Client: The target is a glyoxalase from Thalassospira: MYCHDIDAMVAFYSTHFGYQAFTRDGDRIVELRRADGGLILMLHPAGKGQKAGQSLIKLVFDVEDVESTRNTLIKAGVDVGPIHQADNYQFANLKDPAKNSVSISSRAFA

The starting antibody Fv, numbered sequentially along its heavy (HC) and light (LC) chains, is: VH: EVQLVQSGAEVKKPGSSVKVSCKASGGKLRARIISWVRQAPGQGLEWMGGIKSLYGLINYAQKFQGRVTITADESTSTAYMELSSLRSEDTAVYYCARTLNLLFPGSYFVASWGQGTLVTVSS VL: NFMLTQPHSVSESPGKTVTISCTRSSGSIGSSAVYWYQQRPGSAPTTVIYRNDERPSGVPDRFSGSIDSSSNSASLTISGLKTEDEADYYCQSNEPYSRDLVFGGGTKLTVL

Consultant: All structures and binding changes here are computed for each variant, not measured.

Client: The first mutant changes HC asparagine 101 to aspartate and LC arginine 99 to histidine. What happens?

Consultant: The pair is predicted to improve binding, making this mutant the parent for further mutations. In CDR-H3, HC Asn101 only grazes target Arg34 and Asp36, whereas aspartate forms a salt bridge with Arg34, despite the like charge of Asp36 nearby. In CDR-L3, the histidine keeps arginine's contact with target Asp36 and adds Ala35. HC Tyr108 loses its hydrogen bond to target Asp36. The new bridge plausibly helps, but the two mutations arrive together.

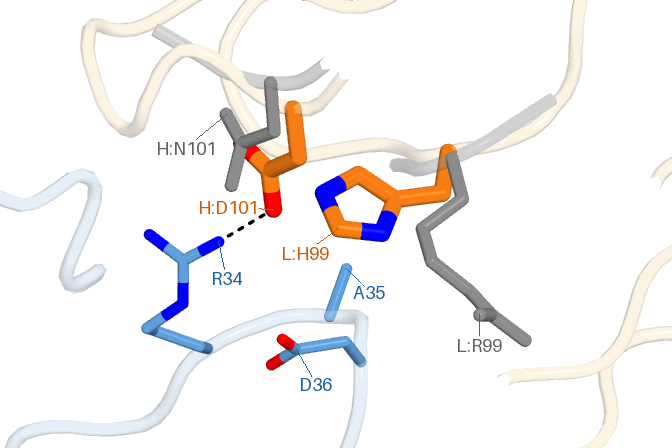
HC asparagine 101 to aspartate and LC arginine 99 to histidine, with old side chains gray, new ones orange, and target Arg34, Ala35 and Asp36 blue. In every panel, a dashed line is a polar contact in that particular model; the text goes by what most predictions agree on, which may be fewer bonds.

Client: What about HC leucine 100 to proline, HC aspartate 101 to threonine and LC alanine 33 to leucine?

Consultant: This mutant is predicted to bind more weakly than the parent. Threonine trades the bridge to target Arg34 for backbone hydrogen bonding with target Glu64 and contact with Phe109, perhaps a poor exchange. HC position 100 still only brushes target Glu64, and LC position 33 makes no stable contact either way.

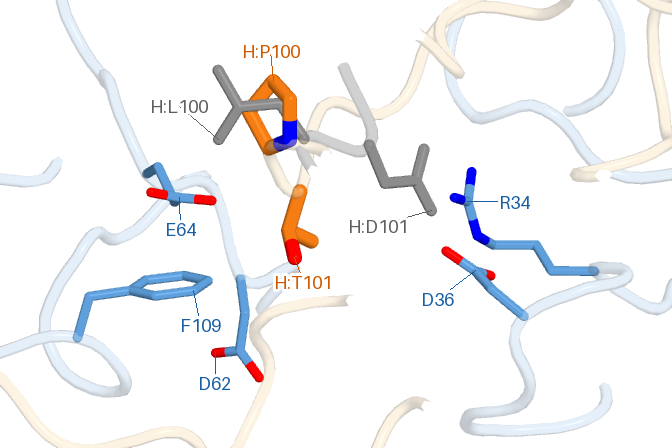
HC aspartate 101 to threonine and leucine 100 to proline, with target Arg34, Glu64 and Phe109.

Client: And HC aspartate 101 to glycine alone?

Consultant: That is predicted to impair binding greatly. The bridge to target Arg34 disappears, as do the bridge from HC Lys52 to target Asp36 and some packing by LC Tyr97, although HC Tyr108 regains its hydrogen bond. This supports a role for the acid, and flexible glycine may also loosen the loop.

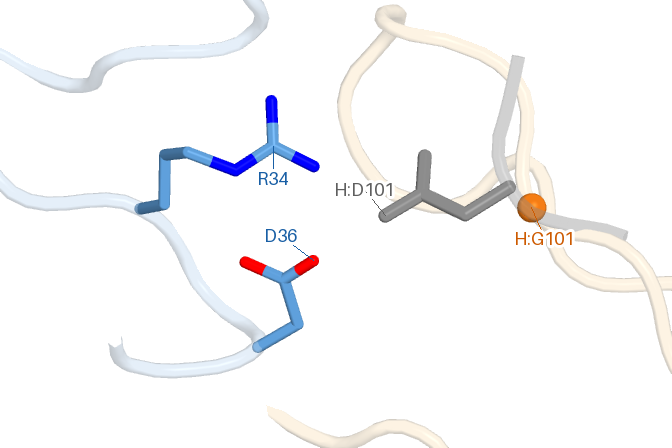
HC aspartate 101 to glycine, beside target Arg34 and Asp36.

Client: Suppose HC arginine 98 goes to asparagine, HC leucine 103 to tyrosine and LC tyrosine 97 to phenylalanine?

Consultant: Predicted binding is far weaker, with no reliable placement of the antibody. In the parent, HC Arg98 pairs with target Glu64, HC Leu103 nestles against target Phe17 and Val63, and LC Tyr97 lies along target Gly18 to Gln20. Lost charge or added bulk could be responsible.

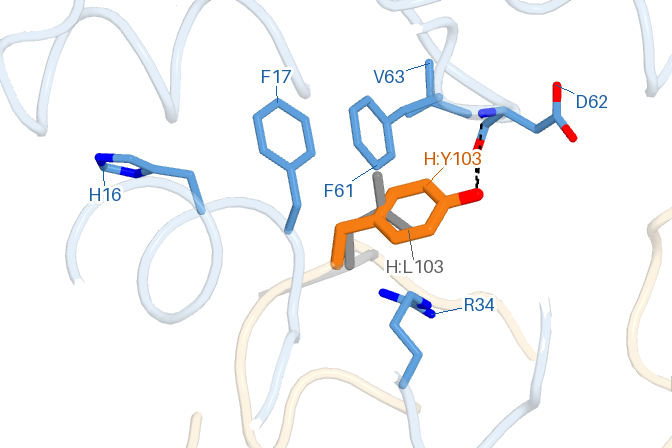
HC leucine 103 to tyrosine, with target Phe17, Phe61 and Val63.

Client: How about HC alanine 31 to lysine, tyrosine 55 to glutamate and leucine 57 to isoleucine?

Consultant: Together they are predicted to impair binding severely, leaving the new contacts uncertain. Lysine may not fit where small HC Ala31 meets target Ala108 and Phe109. In CDR-H2, glutamate could repel target Asp62, the hydrogen-bond partner of HC Tyr55. HC Leu57 hardly reaches the target.

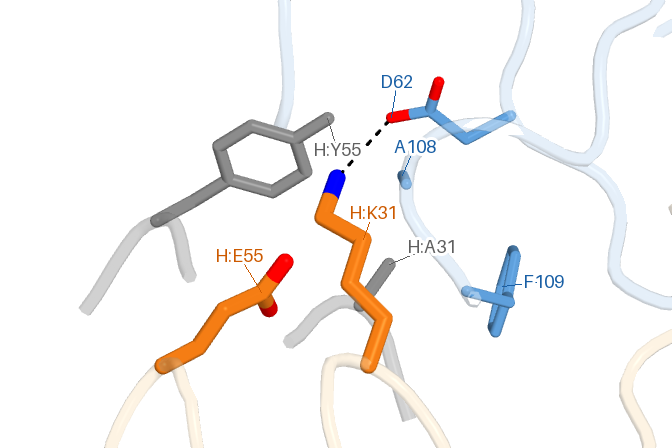
HC alanine 31 to lysine and tyrosine 55 to glutamate, with target Asp62, Ala108 and Phe109.

Client: What comes of HC leucine 103 to phenylalanine, HC phenylalanine 104 to valine and LC serine 98 to aspartate?

Consultant: The mutant is predicted to bind much more weakly, and its pose is unresolved. A ring may crowd the site of HC Leu103, while valine may fall short of target His16 and Thr72, which HC Phe104 contacts. LC Ser98 merely skims target Ala35. No single mutation can be blamed.

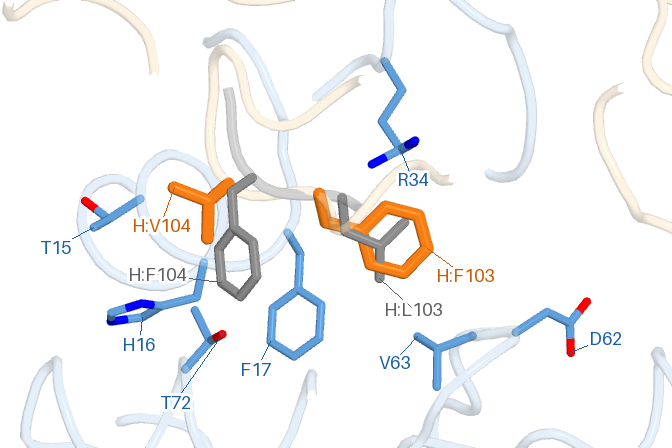
HC leucine 103 to phenylalanine and phenylalanine 104 to valine, with target His16, Phe17, Val63 and Thr72.

Client: And HC proline 105 to leucine?

Consultant: This alone is predicted to impair binding sharply, yielding no dependable complex. HC Pro105 rests against target Thr15 and Gly18. Its compact ring restricts the backbone and probably shapes CDR-H3 for that close approach.

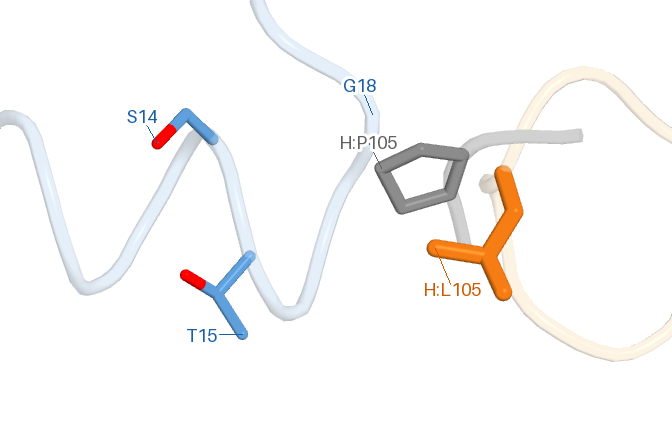
HC proline 105 to leucine, near target Ser14, Thr15 and Gly18.

Client: What about HC tyrosine 55 to arginine with proline 105 to glutamine?

Consultant: Far weaker binding is predicted, without a trustworthy pose. The hydrogen bond to target Asp62 and the packing at target Thr15 and Gly18 are both at stake. Given the leucine result, losing proline might be enough.

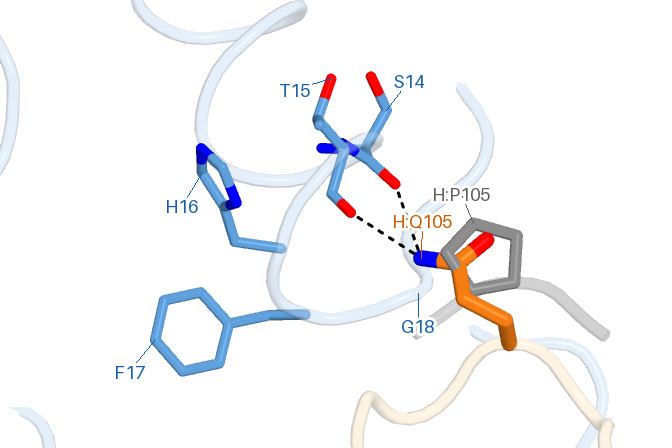
HC proline 105 to glutamine, with target Ser14 through Gly18.

Client: How do HC aspartate 101 to asparagine, LC proline 96 to leucine and LC histidine 99 to threonine fare?

Consultant: They are predicted to impair binding. Neutral asparagine hydrogen-bonds to target Asp36, as HC Tyr108 again does, but gives up the bridge to target Arg34. LC Thr99 preserves histidine's contacts and LC position 96 has no stable ones, so the missing charge is the likeliest cause.

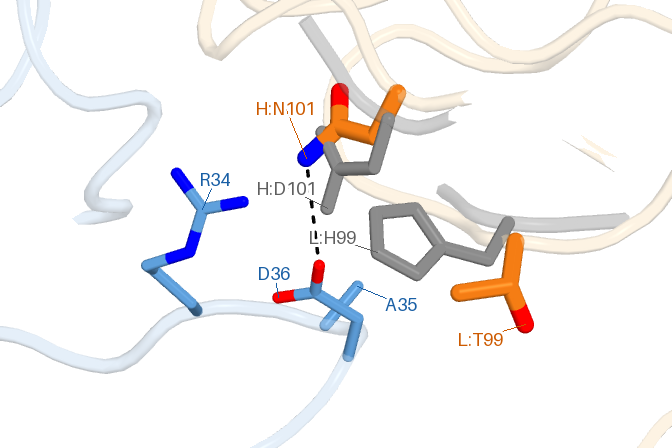
LC histidine 99 to threonine and HC aspartate 101 to asparagine, with target Arg34, Ala35 and Asp36.

Client: And HC arginine 32 to isoleucine, leucine 103 to methionine and phenylalanine 104 to asparagine?

Consultant: That mutant is predicted to bind far more weakly and cannot be placed with confidence. Isoleucine cannot reproduce the salt bridge from HC Arg32 to target Glu64, and two hydrophobic CDR-H3 contacts change simultaneously, so the causes are entangled.

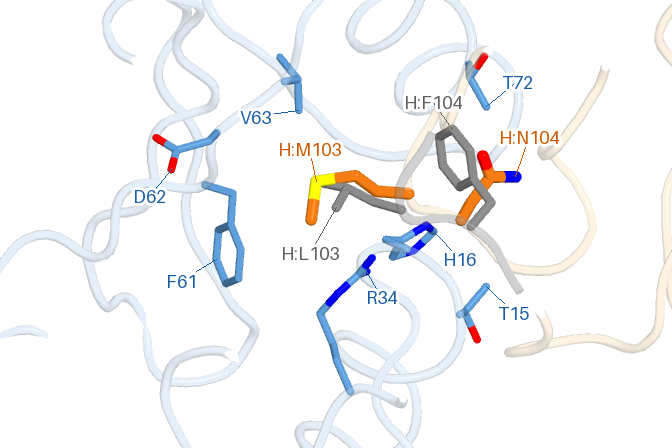
HC leucine 103 to methionine and phenylalanine 104 to asparagine, with target His16, Val63 and Thr72.

Client: What does HC alanine 31 to glycine do?

Consultant: It is predicted to impair binding greatly. This CDR-H1 alanine packs against target Ala108 and Phe109 and shares a backbone hydrogen bond with the former. Glycine retains only a glancing touch on target Phe109, and HC Arg30 loses its bond to target Ala110. Some CDR-H3 packing is gained, but the methyl group seems important for seating CDR-H1.

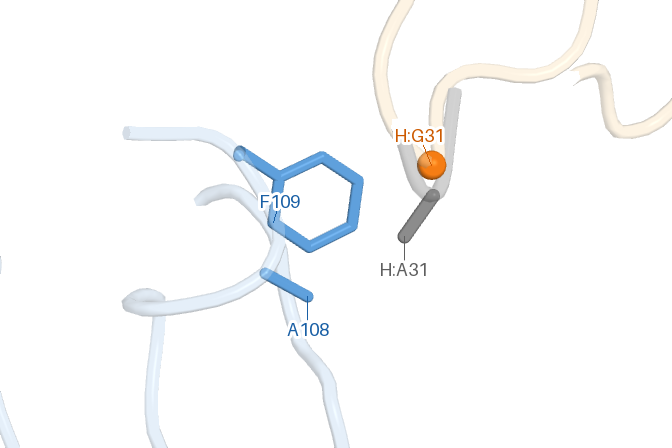
HC alanine 31 to glycine, with target Ala108 and Phe109.

Client: Consider HC lysine 52 to glutamate, HC leucine 103 to lysine and LC tyrosine 97 to methionine.

Consultant: Much weaker binding is predicted, and the arrangement is uncertain. Glutamate reverses the charge paired with target Asp36, lysine brings charge to the hydrophobic patch at target Phe17 and Val63, and methionine removes the ring beside target Tyr19. Any could contribute.

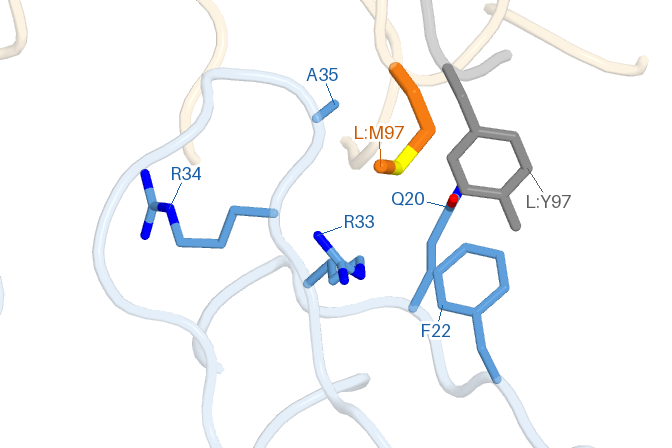
LC tyrosine 97 to methionine, with the parent overlaid on the new pose near target Gln20, Phe22 and Arg34.

Client: And HC arginine 30 to valine?

Consultant: The mutation is predicted to impair binding severely, with no settled pose. HC Arg30 hydrogen-bonds to the backbone of target Arg107, Ala108 and Ala110. Valine's short, nonpolar side chain presumably cannot hold that end of the target.

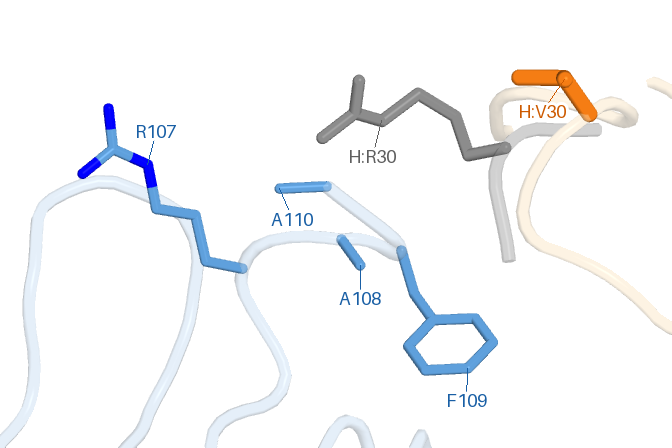
HC arginine 30 to valine, with target Arg107 through Ala110.

Client: What about HC leucine 100 to isoleucine?

Consultant: This mutant is predicted to bind more tightly and becomes the parent. Leucine only brushes target Glu64 and isoleucine has no persistent contact, so the contacts do not explain the gain.

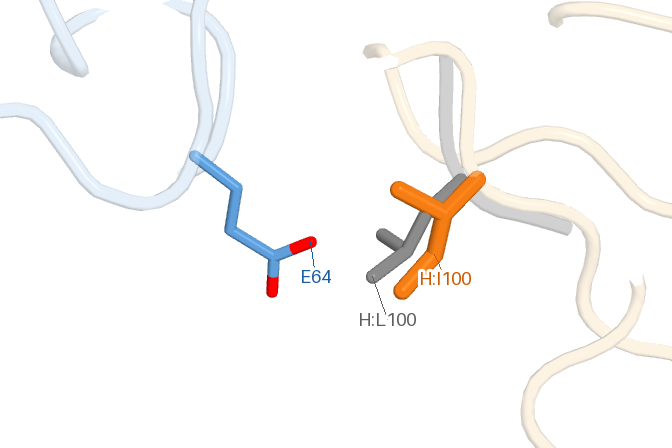
HC leucine 100 to isoleucine, with target Glu64.

Client: How about HC leucine 103 to histidine with phenylalanine 104 to isoleucine?

Consultant: The pair is predicted to impair binding greatly. Histidine keeps contact with target Phe17 and hydrogen-bonds to Arg34, but loses Val63. Isoleucine just grazes target Thr15 and Thr72, whereas phenylalanine packs against His16, Thr72 and Leu73. The HC Asp101 bridge also breaks, and HC Pro105 leaves target Gly18. New polar contacts apparently cannot repay these losses.

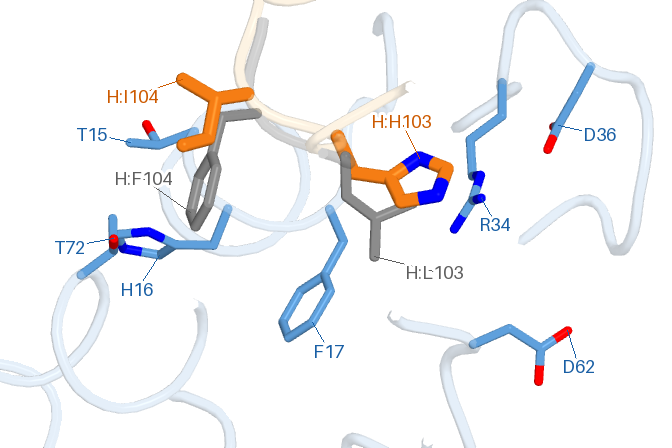
HC leucine 103 to histidine and phenylalanine 104 to isoleucine, with target His16, Phe17, Arg34 and Thr72.

Client: And HC threonine 99 to isoleucine, HC phenylalanine 104 to methionine and LC arginine 51 to lysine?

Consultant: Tighter binding is predicted, and all three carry forward. HC Met104 keeps only the packing on target Thr72 but adds a backbone hydrogen bond with target His16. In CDR-L2, LC Lys51 hydrogen-bonds to target Thr72, which the parent's arginine scarcely reaches. HC Ile99 newly brushes target Glu64. HC Arg32 and Ile100 gain packing on that glutamate, and HC Leu102 on target Ser68, while HC Arg30 and Leu54 release target Ala108. The credit cannot be divided among the mutations.

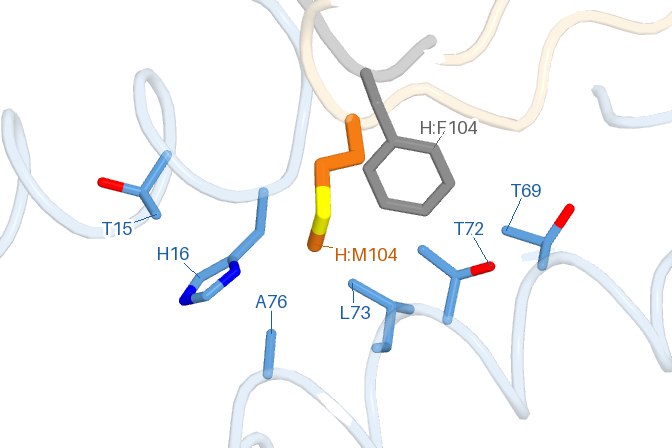
HC phenylalanine 104 to methionine, with target His16, Thr72 and Leu73.

Client: Which design is best overall?

Consultant: That last mutant, which is predicted to bind far more tightly than the start, with a confidently modelled interface. It carries HC Ile99, Ile100, Asp101 and Met104, plus LC Lys51 and His99: VH: EVQLVQSGAEVKKPGSSVKVSCKASGGKLRARIISWVRQAPGQGLEWMGGIKSLYGLINYAQKFQGRVTITADESTSTAYMELSSLRSEDTAVYYCARIIDLLMPGSYFVASWGQGTLVTVSS VL: NFMLTQPHSVSESPGKTVTISCTRSSGSIGSSAVYWYQQRPGSAPTTVIYKNDERPSGVPDRFSGSIDSSSNSASLTISGLKTEDEADYYCQSNEPYSHDLVFGGGTKLTVL

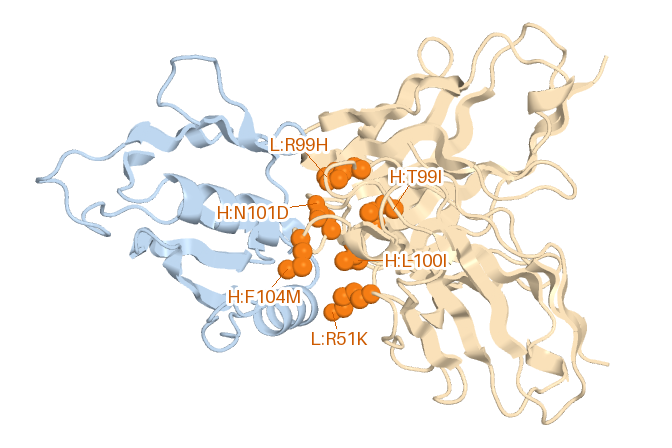
The final complex, with the target pale blue, the antibody pale orange and side chains differing from the start as orange spheres.

Client: So what does this target want from a binder?

Consultant: Single mutations give the clearest evidence. The predictions favor HC Arg30 and Ala31 against the target's C-terminal residues, an acid at HC 101 facing target Arg34, proline at HC 105 beside target Gly18, and isoleucine over leucine at HC 100.

Less directly, they favor HC Leu103 on target Phe17, Phe61 and Val63. Every replacement there accompanies much weaker predicted binding, though always alongside other mutations. Combined mutants also support a long hydrophobic side chain at HC 104 reaching target Thr72, positive charges at HC 32 and 98 for target Glu64 and at HC 52 for target Asp36, and tyrosines at HC 55 and LC 97.

The predictions argue against glycine at HC 31 or 101, rings or charge at HC 103, short side chains at HC 104, and removing or reversing the charges that form salt bridges.